# Designing a minibinder for a DUF6876 domain-containing protein

Target, a DUF6876 domain-containing protein from Alphaproteobacteria: MNALTKLDHFTGSENWYRHALVQRITYTDGVKYVADEAGAHWLVDIIATNQLEPKVKREEFQVWKLTVADGKGKVVCEDGNDNAVFSQDIDFTDFPEPGITMWLTDGVILLPSEY

Starting binder: NNSDNIITGLIAYEDDGLEYIGKFVLDKKTLTAVVTIISIEDFDKDEYIEIPAIIGNTRTLDLRLYGPKDLEEMKVPIAEFFQKMVEELIAEAQ

Modelled complex:
């Protein structure tokens, strides 16, 4: 049922995929797997396009958290000190509870296990 | 229903140390994307660049030749169109 229960198998990445809309941003095999399996390319899009915003892109290490409850979500970007620098409510999502955490550093979106 | 057919987003293209930032408005019903260049940023100086001959240019892409309405598949043609749009405007400015 939940294909996202084995994400810790992604301990590194063999490939890096260029984001279609913001091509300086890439993402790993693990992130691509999540986007494909959970229909979550929209989350990758939110992360990538927010790199065009100064308050987000100036953070060299970014923690992106999607929380999901009752079919609703919230996306938050934190700096490495647990301070939120961006948030967006998601009115409807079928992404599996409780959500997911991704990181961005050096222009690469990755799963924490891949760091 | 009509608002459900409109998707807006940001797009960027990098060339020679500059980042060209655009906004697209995709109408899934008519399969058209209207793309506007909204800003240019110099990566080396962390500052916006004013090039009036480029900023504000708006062009329309007809997506009917690409078939399916899968948003993920439409992003690639939109990105290629934006890149070509920027390259043509740069060439005209020379």
């Amino acid at each position: 049922m939940n294909a996202l229960t084995k994400l810790d198998h992604f301990t590194g990445s063999e490939n890096w995929y260029r984001h279609a809309l913001v091509q300086r941003i890439t993402y790993t095999d693990g992130v691509k797997y999540v986007a494909d399996e959970a229909g979550a390319h929209w989350l990758v899009d939110i992360i990538a396009t927010n790199q065009l915003e100064p308050k987000v892109k100036r953070e060299e290490f970014q923690v992106w958290k999607l929380t999901v409850a009752d079919g609703k979500g919230k996306v938050v970007c934190e700096d490495g000190n647990d301070n939120a620098v961006f948030s967006q409510d998601i009115d409807f999502t079928d992404f599996p509870e409780p959500g997911i955490t991704m990181w961005l550093t050096d222009g690469v979106i990755l799963l924490p296990s891949e760091y | 229903n009509n608002s459900d057919n409109i998707i807006t987003g940001l797009i960027a293209y990098e060339d020679d140390g500059l980042e060209y930032i655009g906004k697209f408005v995709l109408d899934k019903k008519t399969l058209t994307a209207v793309v506007t260049i909204i800003s240019i940023e110099d990566f080396d100086k962390d500052e916006y660049i004013e090039i009036p001959a480029i900023i504000g240019n708006t062009r329309t892409l007809d997506l009917r030749l690409y078939g399916p309405k899968d948003l993920e598949e439409m992003k690639v043609p939109i990105a290629e169109f934006f890149q070509k749009m920027v390259e043509e405007l740069i060439a005209e400015a020379q």

Every structure and effect on binding described here comes from computation rather than experiment.

## 1. What does L71S do in the binder's helix?

Result: The mutant ranks far worse than its parent, the best design so far, and is discarded. Binder Leu71 has no steady target contact, yet with serine the model cannot place the binder confidently. Leucine may support the binder's own fold.

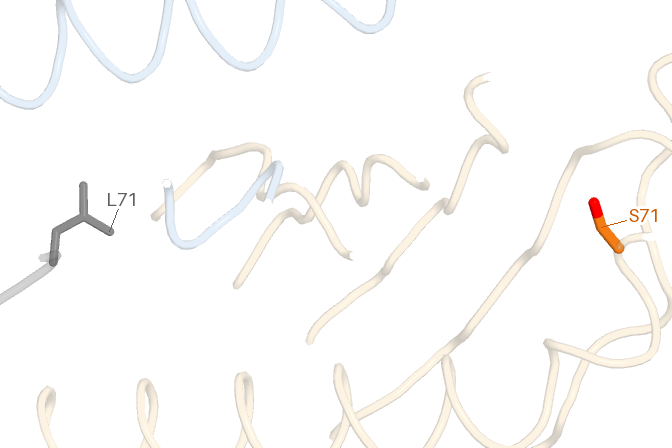
L71S overlaid on the parent's pose, with the old side chain gray and the new orange; target residues, blue in other close-ups, are too distant to appear. Only one of the repeated predictions is pictured each time, with dashes for its possible hydrogen bonds; a bond that most other predictions lack is treated as absent in the text.

## 2. How does K75M, further along the helix, fare?

Result: It is expected to be a weaker binder, so Lys75 stays. The lysine lies against target Leu21 and forms a salt bridge with target Asp45. Methionine preserves only the nonpolar contact, suggesting that the charge matters.

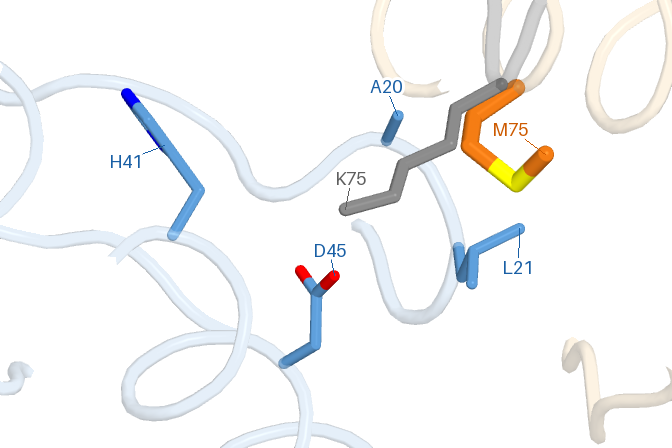
K75M beside target Ala20, Leu21, His41 and Asp45.

## 3. What about K75I at the same position?

Result: This substitution is predicted to be very damaging and is dropped. Isoleucine also keeps target Leu21 and loses the bridge to Asp45. Its branching near the backbone may suit the helix less than methionine's flexible chain, which could explain the larger penalty.

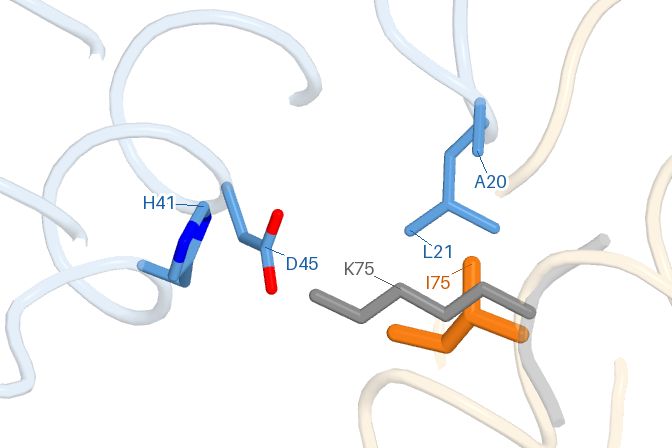
K75I with target Ala20, Leu21, His41 and Asp45.

## 4. What follows from P77L in the helix?

Result: The mutant ranks better and becomes the parent. Neither residue makes steady contact with the target. Proline lacks the backbone hydrogen needed for helical hydrogen bonding, so leucine plausibly steadies the helix that presents binder Lys75.

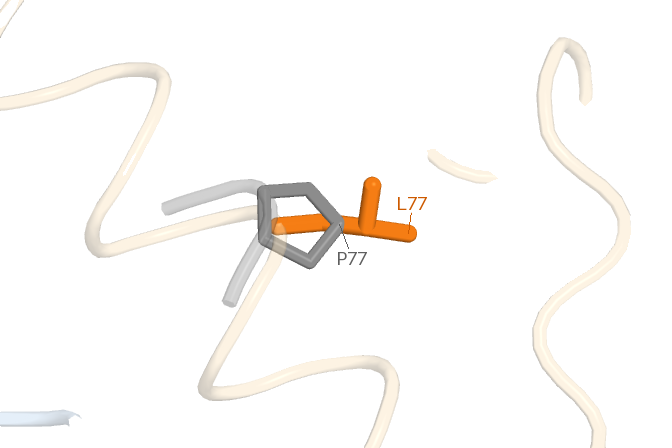
P77L, with no target residue close enough to draw.

## 5. How do A12F and E41Y, in the first and third strands, compare?

Result: The pair is predicted to be tolerated, without gain, and is not kept. Binder Phe12 retains alanine's backbone hydrogen bond to target Leu21 and its contact with Leu52, adding Val22 and Thr49. Binder Tyr41 trades a salt bridge with target Lys57 for a hydrogen bond and reaches Leu52.

Binder Phe43 also gains target Leu52, but binder Leu10 loses both Thr49 and Leu52. Packing seems to be redistributed rather than improved.

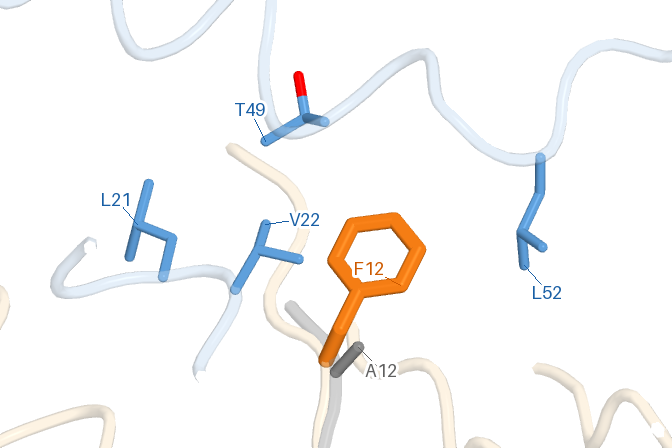
A12F among target Leu21, Val22, Thr49 and Leu52.

## 6. What happens with E41K in the third strand and A79E in the helix?

Result: By the model, this mutant is much less likely to bind, and it is set aside. No reliable bound arrangement emerges. Binder Lys41 would face the like charge of target Lys57, while Glu79 puts a charge where alanine grazes target Ala20 and Gln23. Either could be responsible.

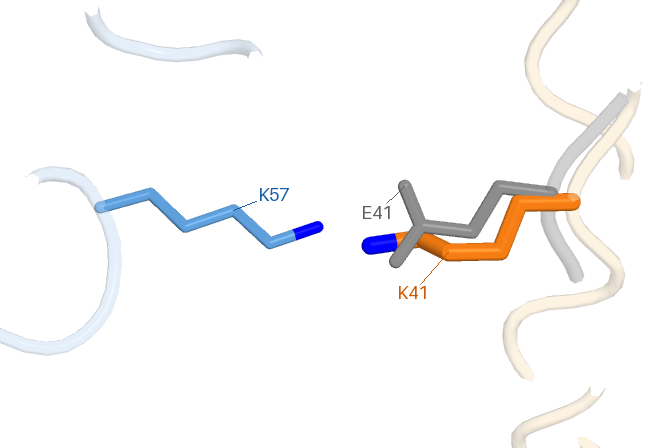
E41K overlaid on the parent's pose, near target Lys57.

## 7. What comes of E14D and D46L, in the first and fourth strands?

Result: The ranking is about the same, and the parent stays. Binder Asp14 forms a salt bridge with target Arg24, where the parent's glutamate has no steady contact. Leu46 gives up aspartate's marginal contact with target Lys57. The effects may cancel, or both may be small.

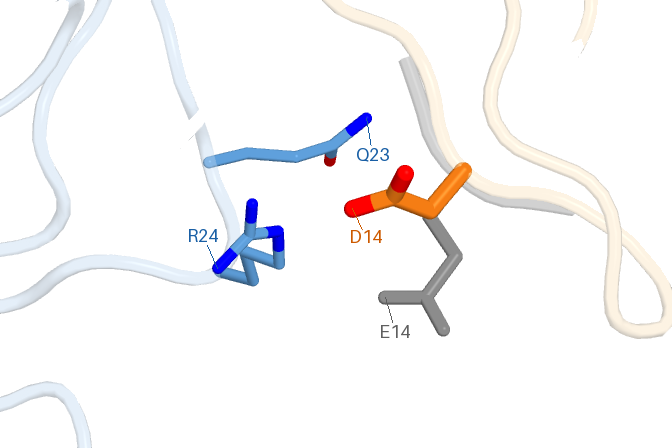
E14D beside target Gln23 and Arg24.

## 8. How does E72N in the helix affect the design?

Result: A weaker binder is expected, so Glu72 remains. The glutamate rests against target His41, close to the like charge of target Asp45. Asparagine removes that repulsion but loses His41, and binder Leu10 leaves target Thr49. The lost packing apparently outweighs any electrostatic relief.

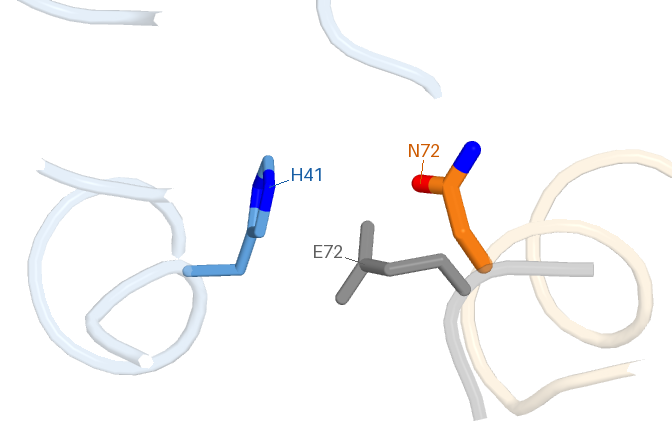
E72N near target His41.

## 9. What if E14D joins the helix substitutions E72L and Q83L?

Result: The combination ranks worse and is dropped. Binder Asp14 only brushes target Arg24 this time, Leu72 loses target His41, and position 83 has no steady contact before or after. Position 72 is the likeliest cause given E72N, although this mutant does not isolate it.

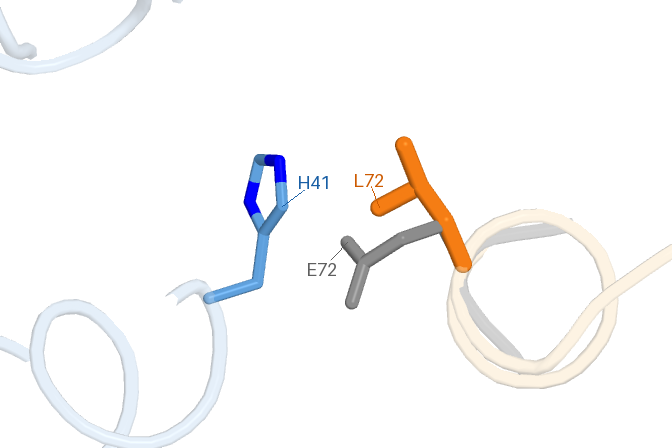
E72L near target His41.

## 10. How do E72I and K75T act together in the helix?

Result: They are predicted to be very damaging, and neither is kept. Binder Ile72 still meets target His41 and Thr75 still meets Leu21, but lysine's packing and salt bridge with target Asp45 disappear. Binder Leu10 also loses target Thr49. The missing charge and two side chains poorly suited to helices may all contribute.

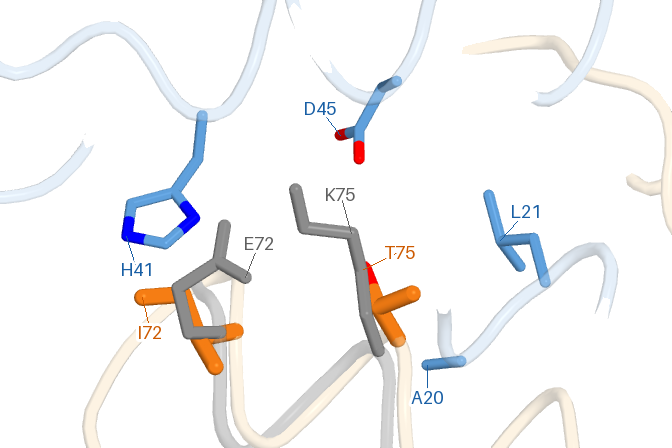
K75T and E72I with target Ala20, Leu21, His41 and Asp45.

## 11. What do I11V and Y48F in the strands do alongside A79T in the helix?

Result: This mutant is more likely to bind, by the model, and all three substitutions carry forward. Binder Thr79 hydrogen-bonds to the backbone of target Ala20 and rests against Gln23, both scarcely reached by alanine. Val11 keeps isoleucine's contact with target Leu21, while Phe48 loses tyrosine's faint contacts with target Leu52 and Pro54.

Binder Ala12 and Val76 also gain target Val22 and Ala20, respectively. Threonine's hydroxyl offers an attractive explanation, but the credit belongs to the set.

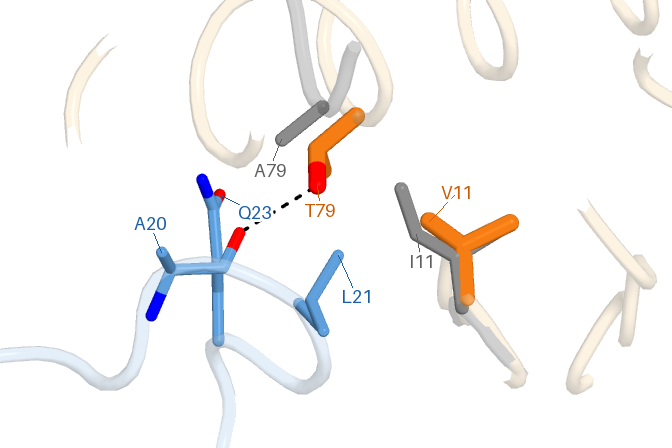
A79T and I11V beside target Ala20, Leu21 and Gln23.

## 12. What is the effect of E72W in the helix?

Result: It ranks far worse than the new parent and is discarded. Tryptophan lies against target Ala20 instead of His41, and binder Val76 loses its own contact with Ala20. The large ring may disturb how the helix sits.

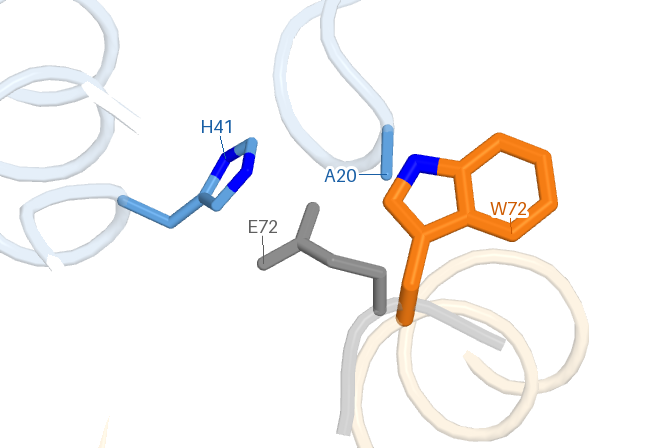
E72W with target Ala20 and His41.

## 13. How do G9N and E41W, in the first and third strands, fare?

Result: The pair is predicted to be advantageous and enters the parent. Binder Asn9 reaches target Leu21, where glycine has no steady contact. Trp41 exchanges the salt bridge with target Lys57 for packing against Pro54 and Lys57, whose hydrocarbon portions can suit a broad ring.

Binder Asp46 also loses a bridge to Lys57, and Val76 leaves target Ala20. The new packing seems to outweigh these losses, though neither substitution is tested alone.

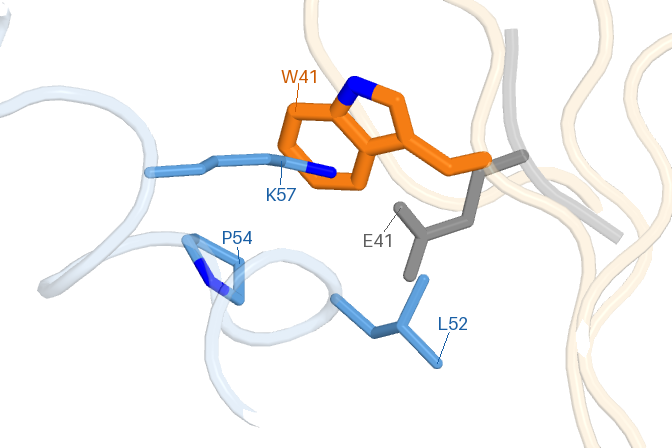
E41W beside target Leu52, Pro54 and Lys57.

## 14. What does P68V do in a binder loop?

Result: Predicted binding is essentially unchanged, so Pro68 stays. Neither side chain steadily touches the target, and the loop appears not to need proline's rigidity.

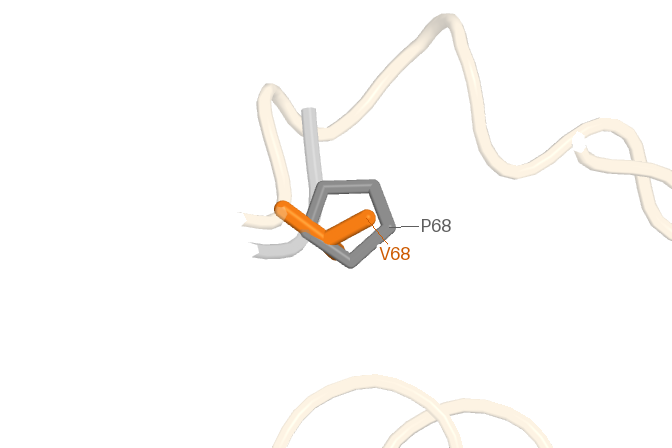
P68V, with no target residue close enough to draw.

## 15. What follows from E14W and E19D in the strands, with T79L in the helix?

Result: The mutant ranks about level with the parent and is not adopted. Binder Trp14 lies against target Arg24, which glutamate only grazes, and makes a backbone hydrogen bond to Gln23. Asp19 keeps the Arg24 salt bridge but loses target Leu52. Leu79 gives up threonine's hydrogen bond and contacts target Ala20, Leu21 and Gln23.

Target Gln23 also gains a backbone hydrogen bond with binder Ala12 and contact with Tyr13, while binder Lys75 reaches target Ala20. Extra contacts need not improve a prediction.

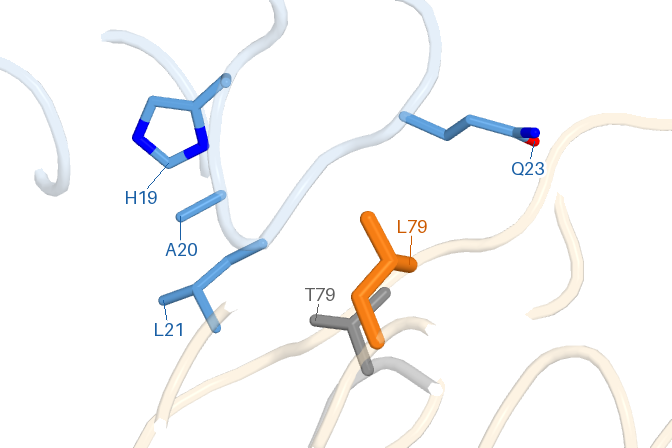
T79L among target His19, Ala20, Leu21 and Gln23.

## 16. What happens with A12I in the first strand and E72S in the helix?

Result: A much weaker binder is expected, and both are dropped. The model finds no dependable placement. Isoleucine might crowd binder position 12's backbone bond to target Leu21, although phenylalanine fits there, so size alone is no explanation. Serine may be too short to reach target His41.

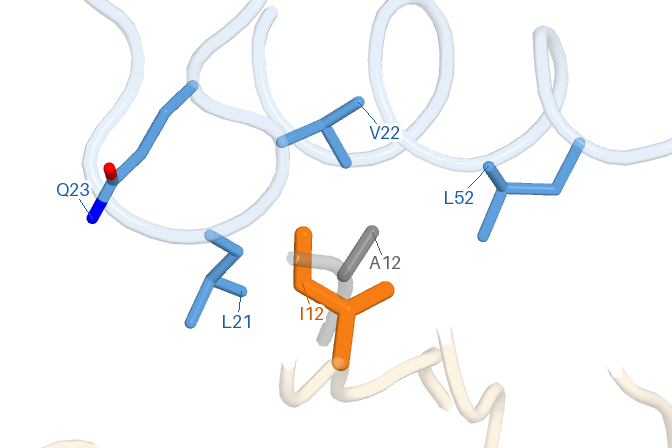
A12I with target Leu21, Val22, Gln23 and Leu52.

## 17. How do K29N in a loop and M85W in the helix compare?

Result: Together they are predicted to be tolerated, with no advantage, and the parent stands. Neither binder position has steady target contact before or after, consistent with the neutral outcome.

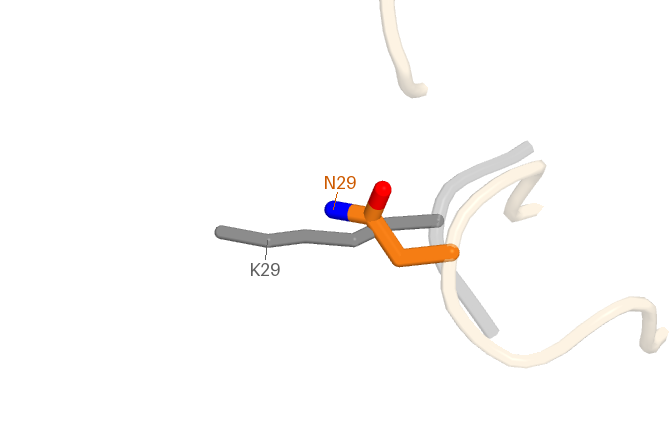
K29N, with no target residue close enough to draw.

## What the predictions favor

The best design is mutant 13, which carries G9N, I11V, E41W, Y48F, P77L and A79T. It ranks far better than the start, and its interface is predicted with confidence.

Final binder: NNSDNIITNLVAYEDDGLEYIGKFVLDKKTLTAVVTIISIWDFDKDEFIEIPAIIGNTRTLDLRLYGPKDLEEMKVLITEFFQKMVEELIAEAQ

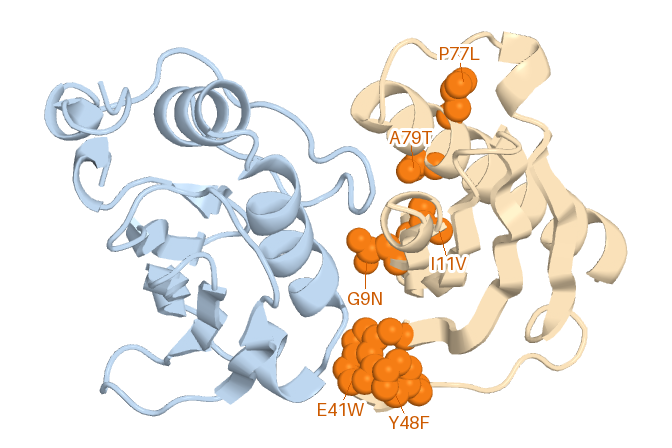
The final complex, with the target pale blue, the binder pale orange and side chains that differ from the start as orange spheres.

The predictions favor largely nonpolar cover for target Leu21, supplied by binder Asn9, Val11 and Phe24, and for target Leu52, supplied by binder Leu10, Ala12 and Ile21. Ala12 also pairs its backbone with target Leu21. Target Arg24 is met by acidic Glu19 and aromatic Phe43, and target Pro54 by the rings of Trp41 and Phe48, with Trp41 also covering Lys57.

Along the binder's helix, the favored side chains are glutamate at 72 against target His41, a long positive lysine at 75 for target Asp45 and, less certainly, a small hydrogen-bonding threonine at 79 for target Ala20. The predictions argue against removing Lys75's charge or replacing Glu72, despite its acidic neighbor. Away from the interface, they favor leucine over serine at 71 and over proline at 77, probably to keep the helix sound.